# Reading an antibody interface on a Hoeflea DUF1737 protein

The target was a DUF1737 domain-containing protein from Hoeflea, possibly just one domain of it. The site lay mainly on its strands and an adjoining loop, with charged residues at the edge. The binder was an antibody Fv, numbered sequentially along each chain. Structures and outcomes alike were computed, with no affinity measurements behind them.

Target sequence: MKLYRFLTGPDDSAFCHKVSLALSKGWQLHGSPSLSFNAATGLMHCGQAVTKEVEGKAYDPDMKLGDQ

Starting Fv: VH: QVQLPESGPRLVKPSETLSLTCSVSGESISRSGIGWTWIRQHPGKGLEWIGNINYTGRAFYSPSLKTRLTISIDTSKNQFYLRLNSATAADTAVYYCARTSVEYDEDDDDEEIEAVWGQGTTVTVSS VL: DIVMTQSPLSLPVTPGEPASISCRSSQSLLNSIGNNSLDWYLQKPGQSPQLLIYLASNRASGVPDRFSGSGSGTYFTLKISRVEAEDVGVYYCMQFLQVPLTFGQGTKVEIK

This is the structural model for those sequences.
Amino acid sequence: MKLYRFLTGPDDSAFCHKVSLALSKGWQLHGSPSLSFNAATGLMHCGQAVTKEVEGKAYDPDMKLGDQ
Amino acid sequence: QVQLPESGPRLVKPSETLSLTCSVSGESISRSGIGWTWIRQHPGKGLEWIGNINYTGRAFYSPSLKTRLTISIDTSKNQFYLRLNSATAADTAVYYCARTSVEYDEDDDDEEIEAVWGQGTTVTVSS
Amino acid sequence: DIVMTQSPLSLPVTPGEPASISCRSSQSLLNSIGNNSLDWYLQKPGQSPQLLIYLASNRASGVPDRFSGSGSGTYFTLKISRVEAEDVGVYYCMQFLQVPLTFGQGTKVEIK
């Protein structure tokens, strides 16, 4: 079955590493990144959708997506 | 467990500089993605944003205070500061420091970063 | 500047009754990630403000489920399903879409 994650974080290398870790686990980018200014932090806040096909498993709403 | 005590003089004479320190405990002030904020509340009034600073050292200021205002950060002391020059009686208020909320996704086991406020310190500007 | 307008400014309540507070912004708070850049705070008597609701609709940690937030764009509502005596204080909405950050005027909730 296909899984979805919307990864978020600040516009710095920490977010790039978060996305790269997901890619290293077999997640794939879905669409363009989104950015929004957060005036409370003075930083852009980023979002990136990723998807992954997971074989032989039914979707379970209690599963940890980061462990797949 | 994160605490943000404010400190500084409670009485400031007109025309002098209002200076406050926010001492951060329970986390590093240089943590990525965090905003560190000053807010004040005049007697019997609502909340007014003064400005903020982030881990990069970039600060943003309320336009009404910008010409008199400096916010700075010292990561070695885990502190950030408010300086408001040329104080007047209109600057009499309770001053709060705060850490802002940071949005994050739930499925990476990241802890939610919630807004935390200090206890506030009353500053009176009077001769 | 984004102007935040709260209604009502004073809200006397009887314990056990519902309460509703509205917040209007002079422009949309919907950001490009798809969230509304709006938080709700409660300042209890003699205390610092505490976060109740973030991003318009999410309860902060430890906030009872009798509190709920809703709305999008320019109109937002905080609801208390059954007011308790500990809920007295001043409620503020705050936008963080753009500098300067701005608060509503506050809604004073008190037991009548």

At the start, both antibody chains surrounded the target's Ala39–Gly42 loop. Light-chain CDR1 lay on the strands near target Phe6 and Ser36, while the acidic heavy-chain CDR3 reached target Arg5, Lys18 and Lys64. Each mutant was built on the best design so far, the incumbent, and compared with it.

## 1. Heavy-chain Y104F, light-chain L101V

Tyr104 grazed target Thr8 and His45, and Leu101 packed against target Ala39 and Ala40. The mutant ranked about level and was not kept. The shorter valine lost Ala40 and CDR3 lost hydrogen bonds, perhaps offset by new light-chain packing on target Phe37 and Ala39.

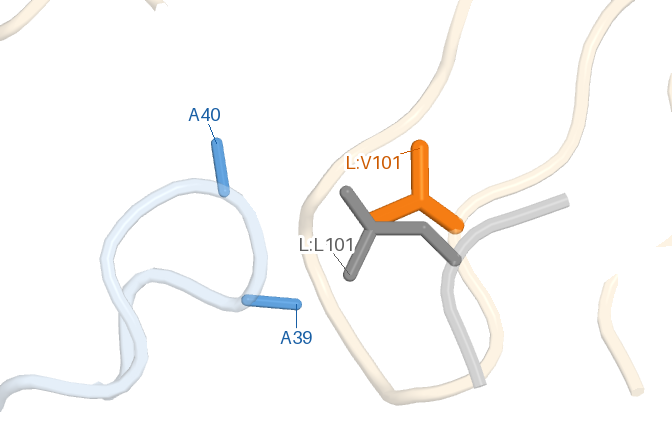
Light-chain L101V beside target Ala39 and Ala40, with the old side chain gray, the new one orange and target residues blue. Dashes in these pictures mark polar contacts in a single prediction; the text counts only contacts that most of the models share.

## 2. Heavy-chain D107E, light-chain F96N and V99E

Asp107 formed a salt bridge with target Arg5, Phe96 packed on target Asn38 and Ala40, and Val99 brushed target Phe37 and Ala39. The modelled interaction got weaker. Glu107 added a bridge to target Lys25, but CDR3 lost its hold on target His45 and Leu7, and Asn96 lost Asn38. Those losses may have outweighed the extra charge pair.

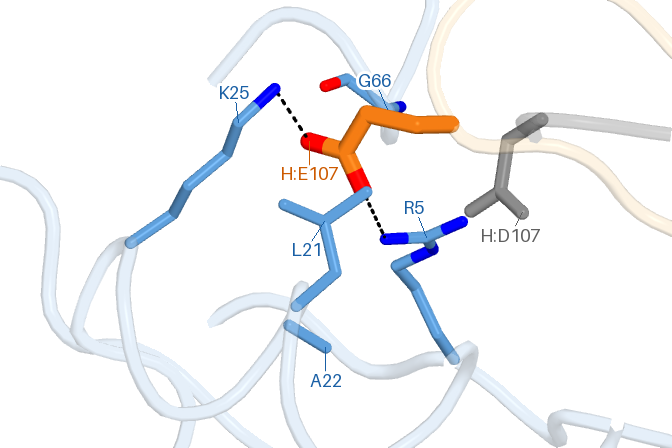
Heavy-chain D107E near target Arg5, Leu21 and Lys25, with the old binder superposed on the new pose.

## 3. Heavy-chain N54W and D107S, light-chain I33L

Asn54 hydrogen-bonded to the backbone of target Thr41 and Gly42, Asp107 paired with target Arg5, and Ile33 lay among target Phe6, Ser36 and Cys46. The predicted loss was large, leaving no reliable pose. Tryptophan replacing a small polar residue against the loop was a plausible cause, though not an isolated one.

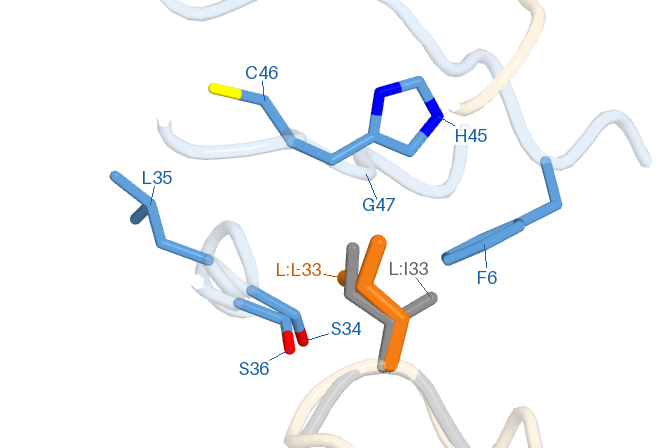
Light-chain I33L near target Phe6, Ser36 and Cys46, superposed on the earlier pose.

## 4. Heavy-chain S32K, light-chain F96H

Ser32 hydrogen-bonded to target Asp12, while Phe96 supplemented its packing with a backbone hydrogen bond to target Ala39. This mutant ranked worse. His96 kept that bond but lost Asn38. Despite its complementary charge, Lys32 only skimmed Asp12, and heavy-chain Tyr55 also lost its bond there, so the longer side chain may have fitted poorly.

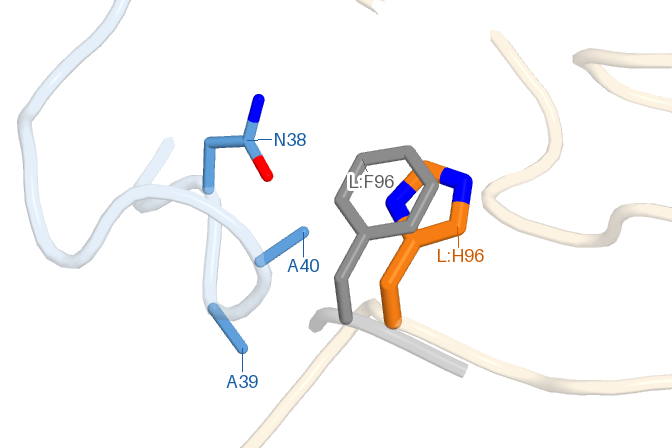
Light-chain F96H beside target Asn38, Ala39 and Ala40.

## 5. Heavy-chain G33D, D105Y and D108T

Gly33 sat lightly against target Thr41 and its surroundings, and Asp108 had no stable contact. Asp105 packed on target Leu7, hydrogen-bonded to Thr8 and paired with Lys18. The result was a predicted loss. Neither Tyr105 nor Thr108 engaged the target, and removing a carboxylate that served both a backbone and a lysine probably contributed.

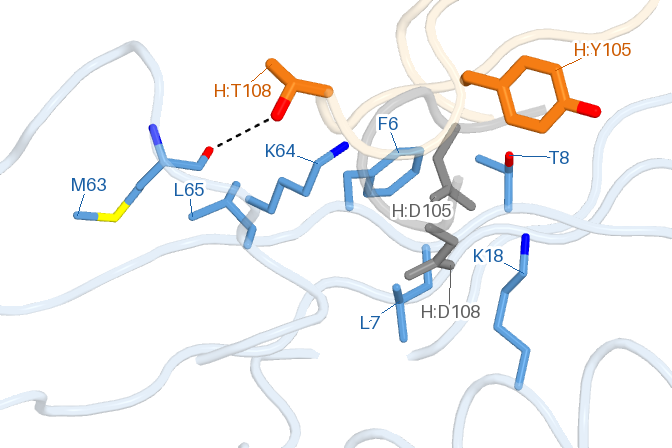
Heavy-chain D105Y and D108T near target Leu7, Thr8, Lys18 and Lys64.

## 6. Heavy-chain T37N, Y55D and D107G

Thr37 grazed target Ala40, Tyr55 engaged target Asp12 and Leu43, and Asp107 bridged to target Arg5. The ranking hardly moved, and the incumbent stayed. Asp55 and Gly107 gave up nearly all those contacts, but Asn37 bonded to the Ala40 backbone and CDR3 found new hydrogen bonds to target Arg5 and Leu65, apparently compensating.

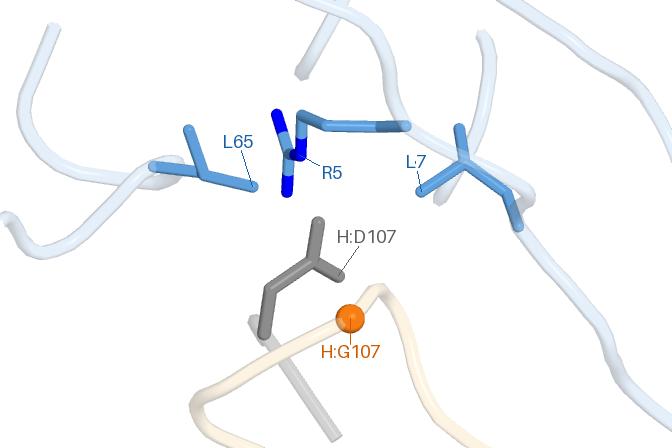
Heavy-chain D107G near target Arg5, Leu7 and Leu65.

## 7. Heavy-chain G35R and D109E, light-chain F96T

Gly35 lay close to target Ala40 and Thr41, Asp109 paired with target Lys64, and Phe96 covered target Asn38 and Ala40. The mutant ranked far worse and could not be placed with confidence. Arginine may have lacked room beside the loop, although the other mutations could have contributed.

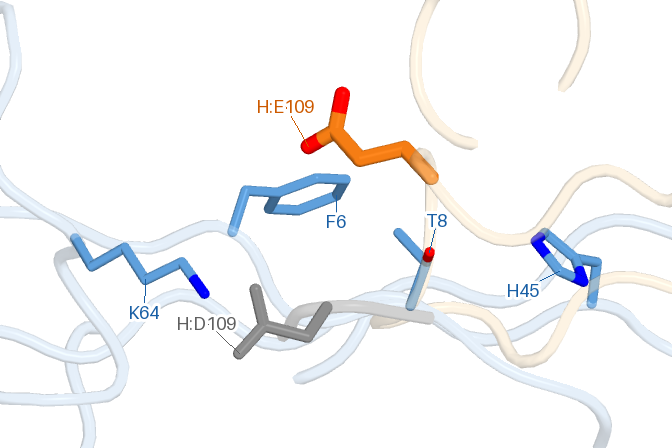
Heavy-chain D109E near target Thr8, His45 and Lys64, superposed on the earlier pose.

## 8. Heavy-chain F60Y, T100V and Y104F

Phe60 packed on target Phe37 and Gly42, Thr100 rested on target Ala40, and Tyr104 was only loosely against target Thr8 and His45. Together the mutations gave a predicted gain, and this became the incumbent.

Tyr60 preserved its packing, Val100 loosened, and Phe104 settled across target Thr8, Gly9, Pro10 and His45. Heavy-chain Val102 also packed on His45 and Asp109 engaged target Leu7 and Thr8, while the bonds to target Asp12 disappeared. Better burial of a nonpolar ring may have helped, but Y104F had brought no gain in mutant 1, so the credit belonged to the combination.

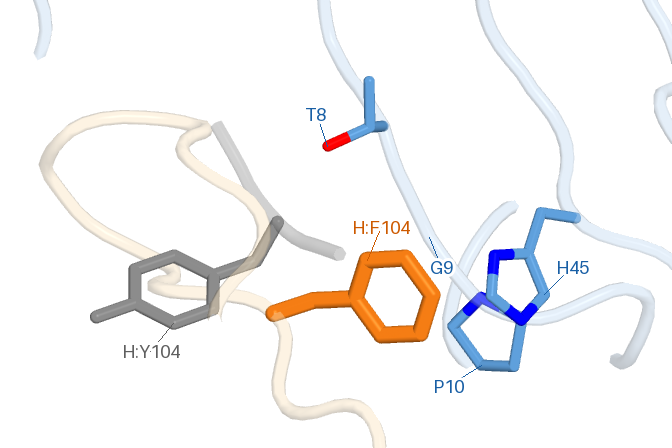
Heavy-chain Y104F beside target Thr8, Gly9, Pro10 and His45.

## 9. Heavy-chain N54L, light-chain N31Q and L97I

Asn54 bonded to the target backbone at Thr41 and Gly42, Asn31 packed on target Ser36, and Leu97 brushed target Phe37 and Ala39. The modelled interaction weakened. Gln31 gained a hydrogen bond to Ser36 and Ile97 changed little, but Leu54 offered only packing, and heavy-chain Tyr55 slipped off target Leu43. The loop's exposed backbone probably favored a polar partner.

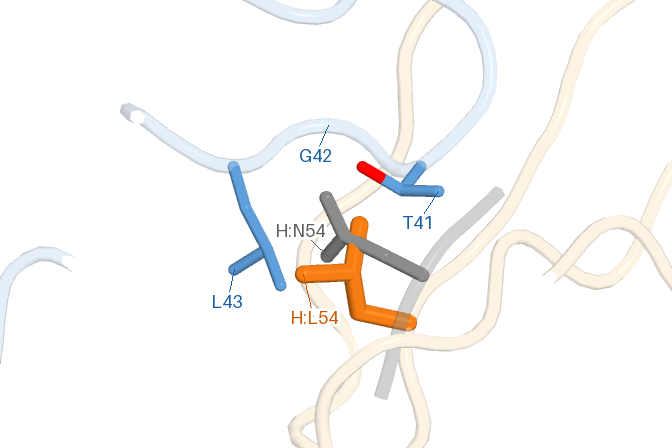
Heavy-chain N54L beside target Thr41, Gly42 and Leu43.

## 10. Heavy-chain I34A, light-chain S32G

Ile34 made marginal contact with target Thr41 and Leu43, and Ser32 bonded to the backbone of target Leu35. No clear predicted change followed, and neither mutation was kept. Ala34 remained marginal, while Gly32 used its backbone to bond to target Ser36, suggesting that neither original side chain was essential.

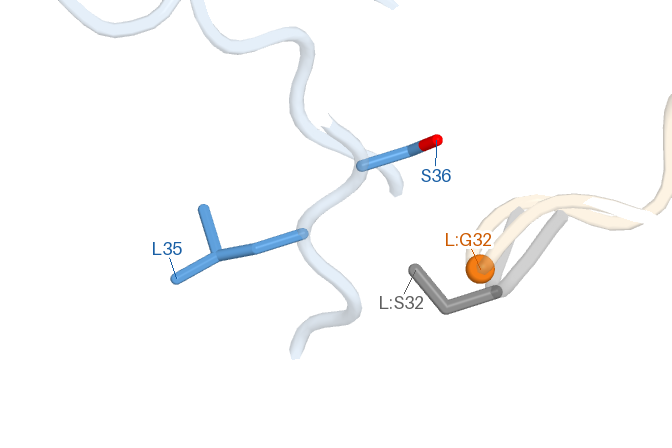
Light-chain S32G beside target Leu35 and Ser36.

## 11. Light-chain I33Y, F96V and L97W

Ile33 packed among target Phe6, Ser36, His45 and Cys46, Phe96 lay on target Asn38 and Ala40, and Leu97 skimmed target Phe37 and Ala39. A large predicted loss followed, with no dependable pose. The new aromatics may have crowded the interface, but their effects could not be separated from that of Val96.

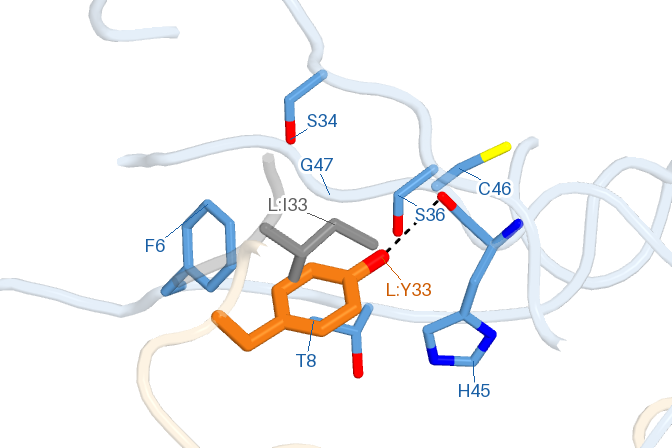
Light-chain I33Y near target Phe6, Ser36, His45 and Cys46.

## 12. Heavy-chain D107E, light-chain F96H

In this incumbent Asp107 paired with target Lys64, while Phe96 still packed on target Asn38 and Ala40. The mutant ranked much the same and was set aside. Glu107 kept the salt bridge, though near the like charge of target Asp67, and His96 kept its backbone bond to target Ala39. This tolerance hinted that S32K had been the problem in mutant 4, albeit on a different background.

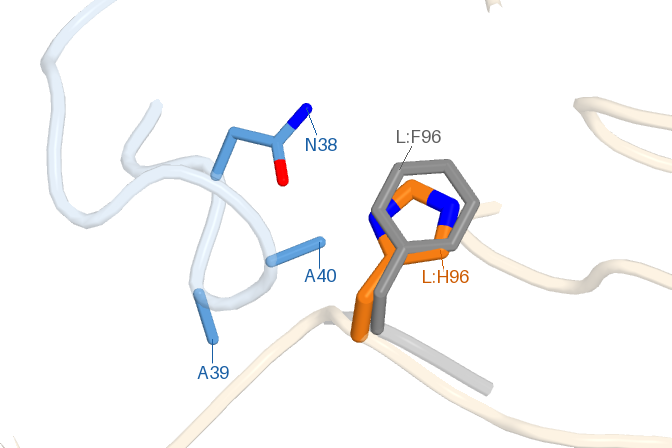
Light-chain F96H beside target Asn38, Ala39 and Ala40.

## 13. Heavy-chain I34F, light-chain L101R

Ile34 grazed target Thr41 and Leu43, and Leu101 packed against target Ala39 and Ala40. The pair ranked worse. Both replacements kept similar contacts, but heavy-chain Asn52 lost its bond to the Ala40 backbone. Added bulk, or a charge beside the alanines, may have disturbed the seating of the loop.

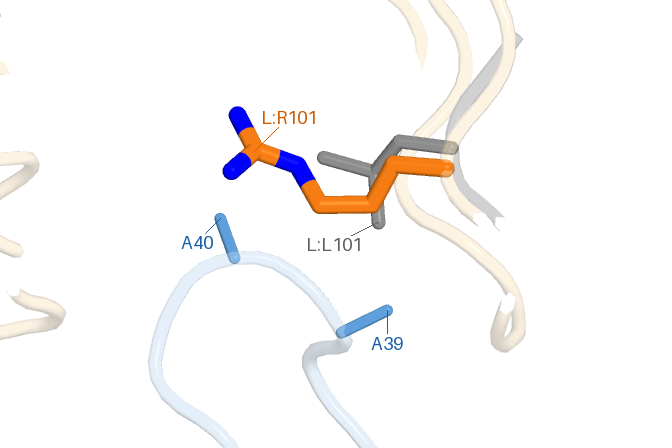
Light-chain L101R beside target Ala39 and Ala40.

## 14. Heavy-chain G35L and D109I, light-chain L101G

Gly35 bordered target Ala40 and Thr41, and Leu101 covered target Ala39 and Ala40. Asp109 now bridged target Arg5 and Lys18 as well as contacting Leu7 and Thr8. The modelled interaction got much weaker, and no convincing pose emerged. Crowding at position 35, as suspected in mutant 7, lost salt bridges and lost packing were all possible causes.

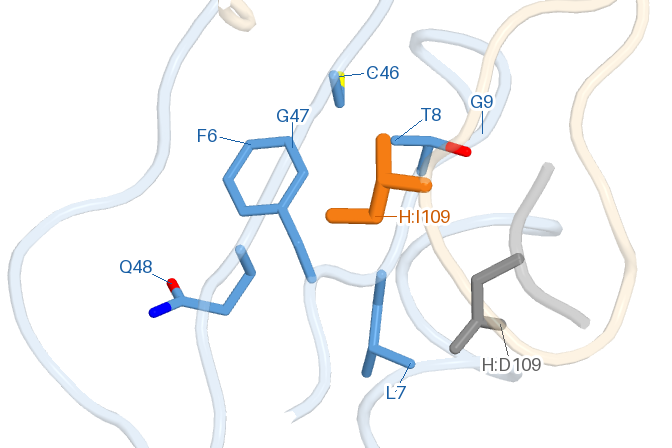
Heavy-chain D109I near target Phe6, Leu7 and Thr8, superposed on the earlier pose.

## 15. Heavy-chain E111Q, light-chain I33L

Glu111 lightly touched target Thr8 and His45, and Ile33 packed among target Phe6, Ser36, His45 and Cys46. The mutant ranked better and became the incumbent. Leu33 kept those contacts and added target Ser34, while Gln111 remained peripheral. A better-shaped aliphatic side chain, less charge on a very acidic loop, or both could explain the gain. Leucine's tolerance here also suggested that the trouble in mutant 3 lay elsewhere.

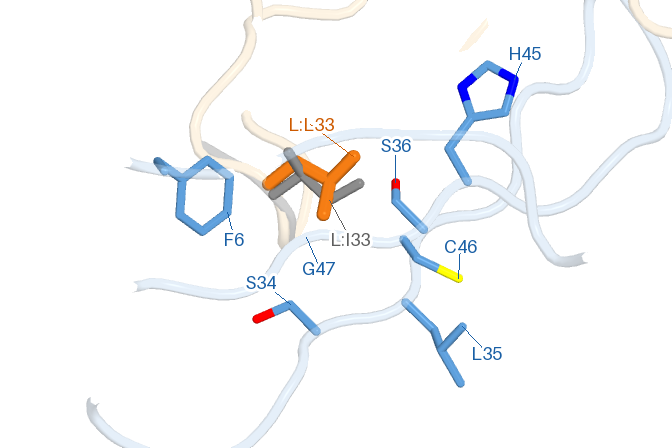
Light-chain I33L among target Phe6, Ser34, Ser36, His45 and Cys46.

## 16. Heavy-chain Y55N, light-chain F96G and L101V

Tyr55 packed on target Leu43, Phe96 on target Asn38 and Ala40, and Leu101 on target Ala39 and Ala40. The prediction was essentially unchanged, so the incumbent stood. Asn55 disengaged, Val101 held only Ala39, and Gly96 kept just its backbone bond. Heavy-chain Asn54 also lost its bond to target Thr41. New packing by heavy-chain Val100 and light-chain Val99 may have compensated, though the contacts did not fully explain such tolerance.

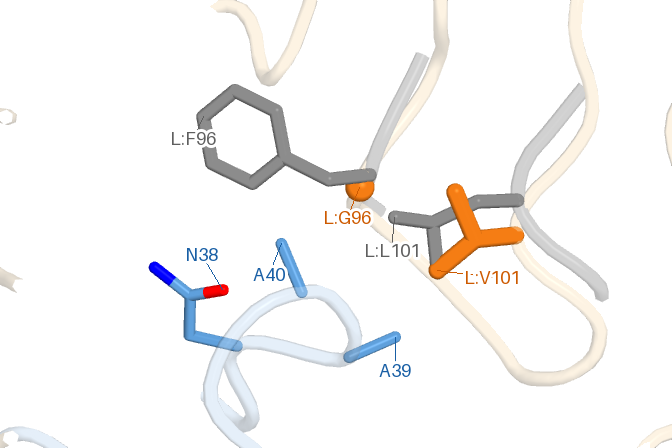
Light-chain F96G and L101V beside target Asn38, Ala39 and Ala40.

## The resulting design

Mutant 15 was the best overall, carrying heavy-chain F60Y, T100V, Y104F and E111Q with light-chain I33L. It ranked better than the start and had a confidently predicted interface.

Final Fv: VH: QVQLPESGPRLVKPSETLSLTCSVSGESISRSGIGWTWIRQHPGKGLEWIGNINYTGRAYYSPSLKTRLTISIDTSKNQFYLRLNSATAADTAVYYCARVSVEFDEDDDDQEIEAVWGQGTTVTVSS VL: DIVMTQSPLSLPVTPGEPASISCRSSQSLLNSLGNNSLDWYLQKPGQSPQLLIYLASNRASGVPDRFSGSGSGTYFTLKISRVEAEDVGVYYCMQFLQVPLTFGQGTKVEIK

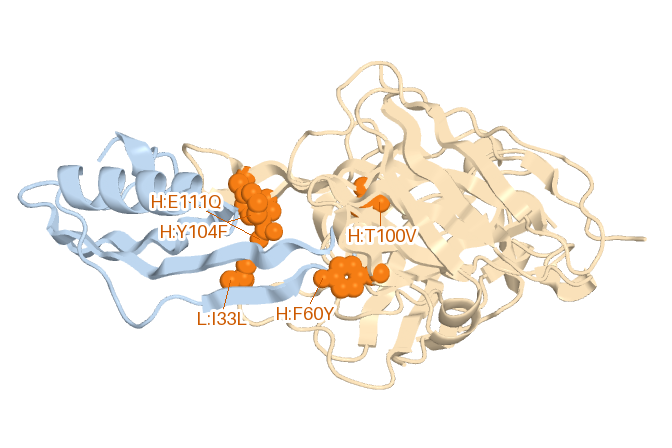
The final complex, with the target pale blue, the binder pale orange and side chains differing from the start as orange spheres.

## What the target wanted

The predictions favored a close fit around the target's Ala39–Gly42 loop. Heavy-chain Asn52 and Asn54 supplied small polar partners for its backbone, with an aromatic at heavy-chain 60 and an aliphatic residue at light-chain 101 packing alongside. Light-chain 96 bonded through its backbone and could accept quite different side chains.

Across the strands, the favored design placed leucine at light-chain 33 against target Phe6 and Cys46, and phenylalanine at heavy-chain 104 over target Thr8–Pro10 and His45. Aspartates at heavy-chain 105 and 109 served the edge around target Arg5 and Lys18, whereas the salt bridge from heavy-chain 107 and the bonds to target Asp12 appeared dispensable.

The changes to avoid were bulk at heavy-chain 34 and 35, hydrophobic replacements for heavy-chain Asn54, Asp105 or Asp109, large aromatics at light-chain 33 and 97, and arginine at light-chain 101. Each came with other mutations, so these remained inferences from predicted losses.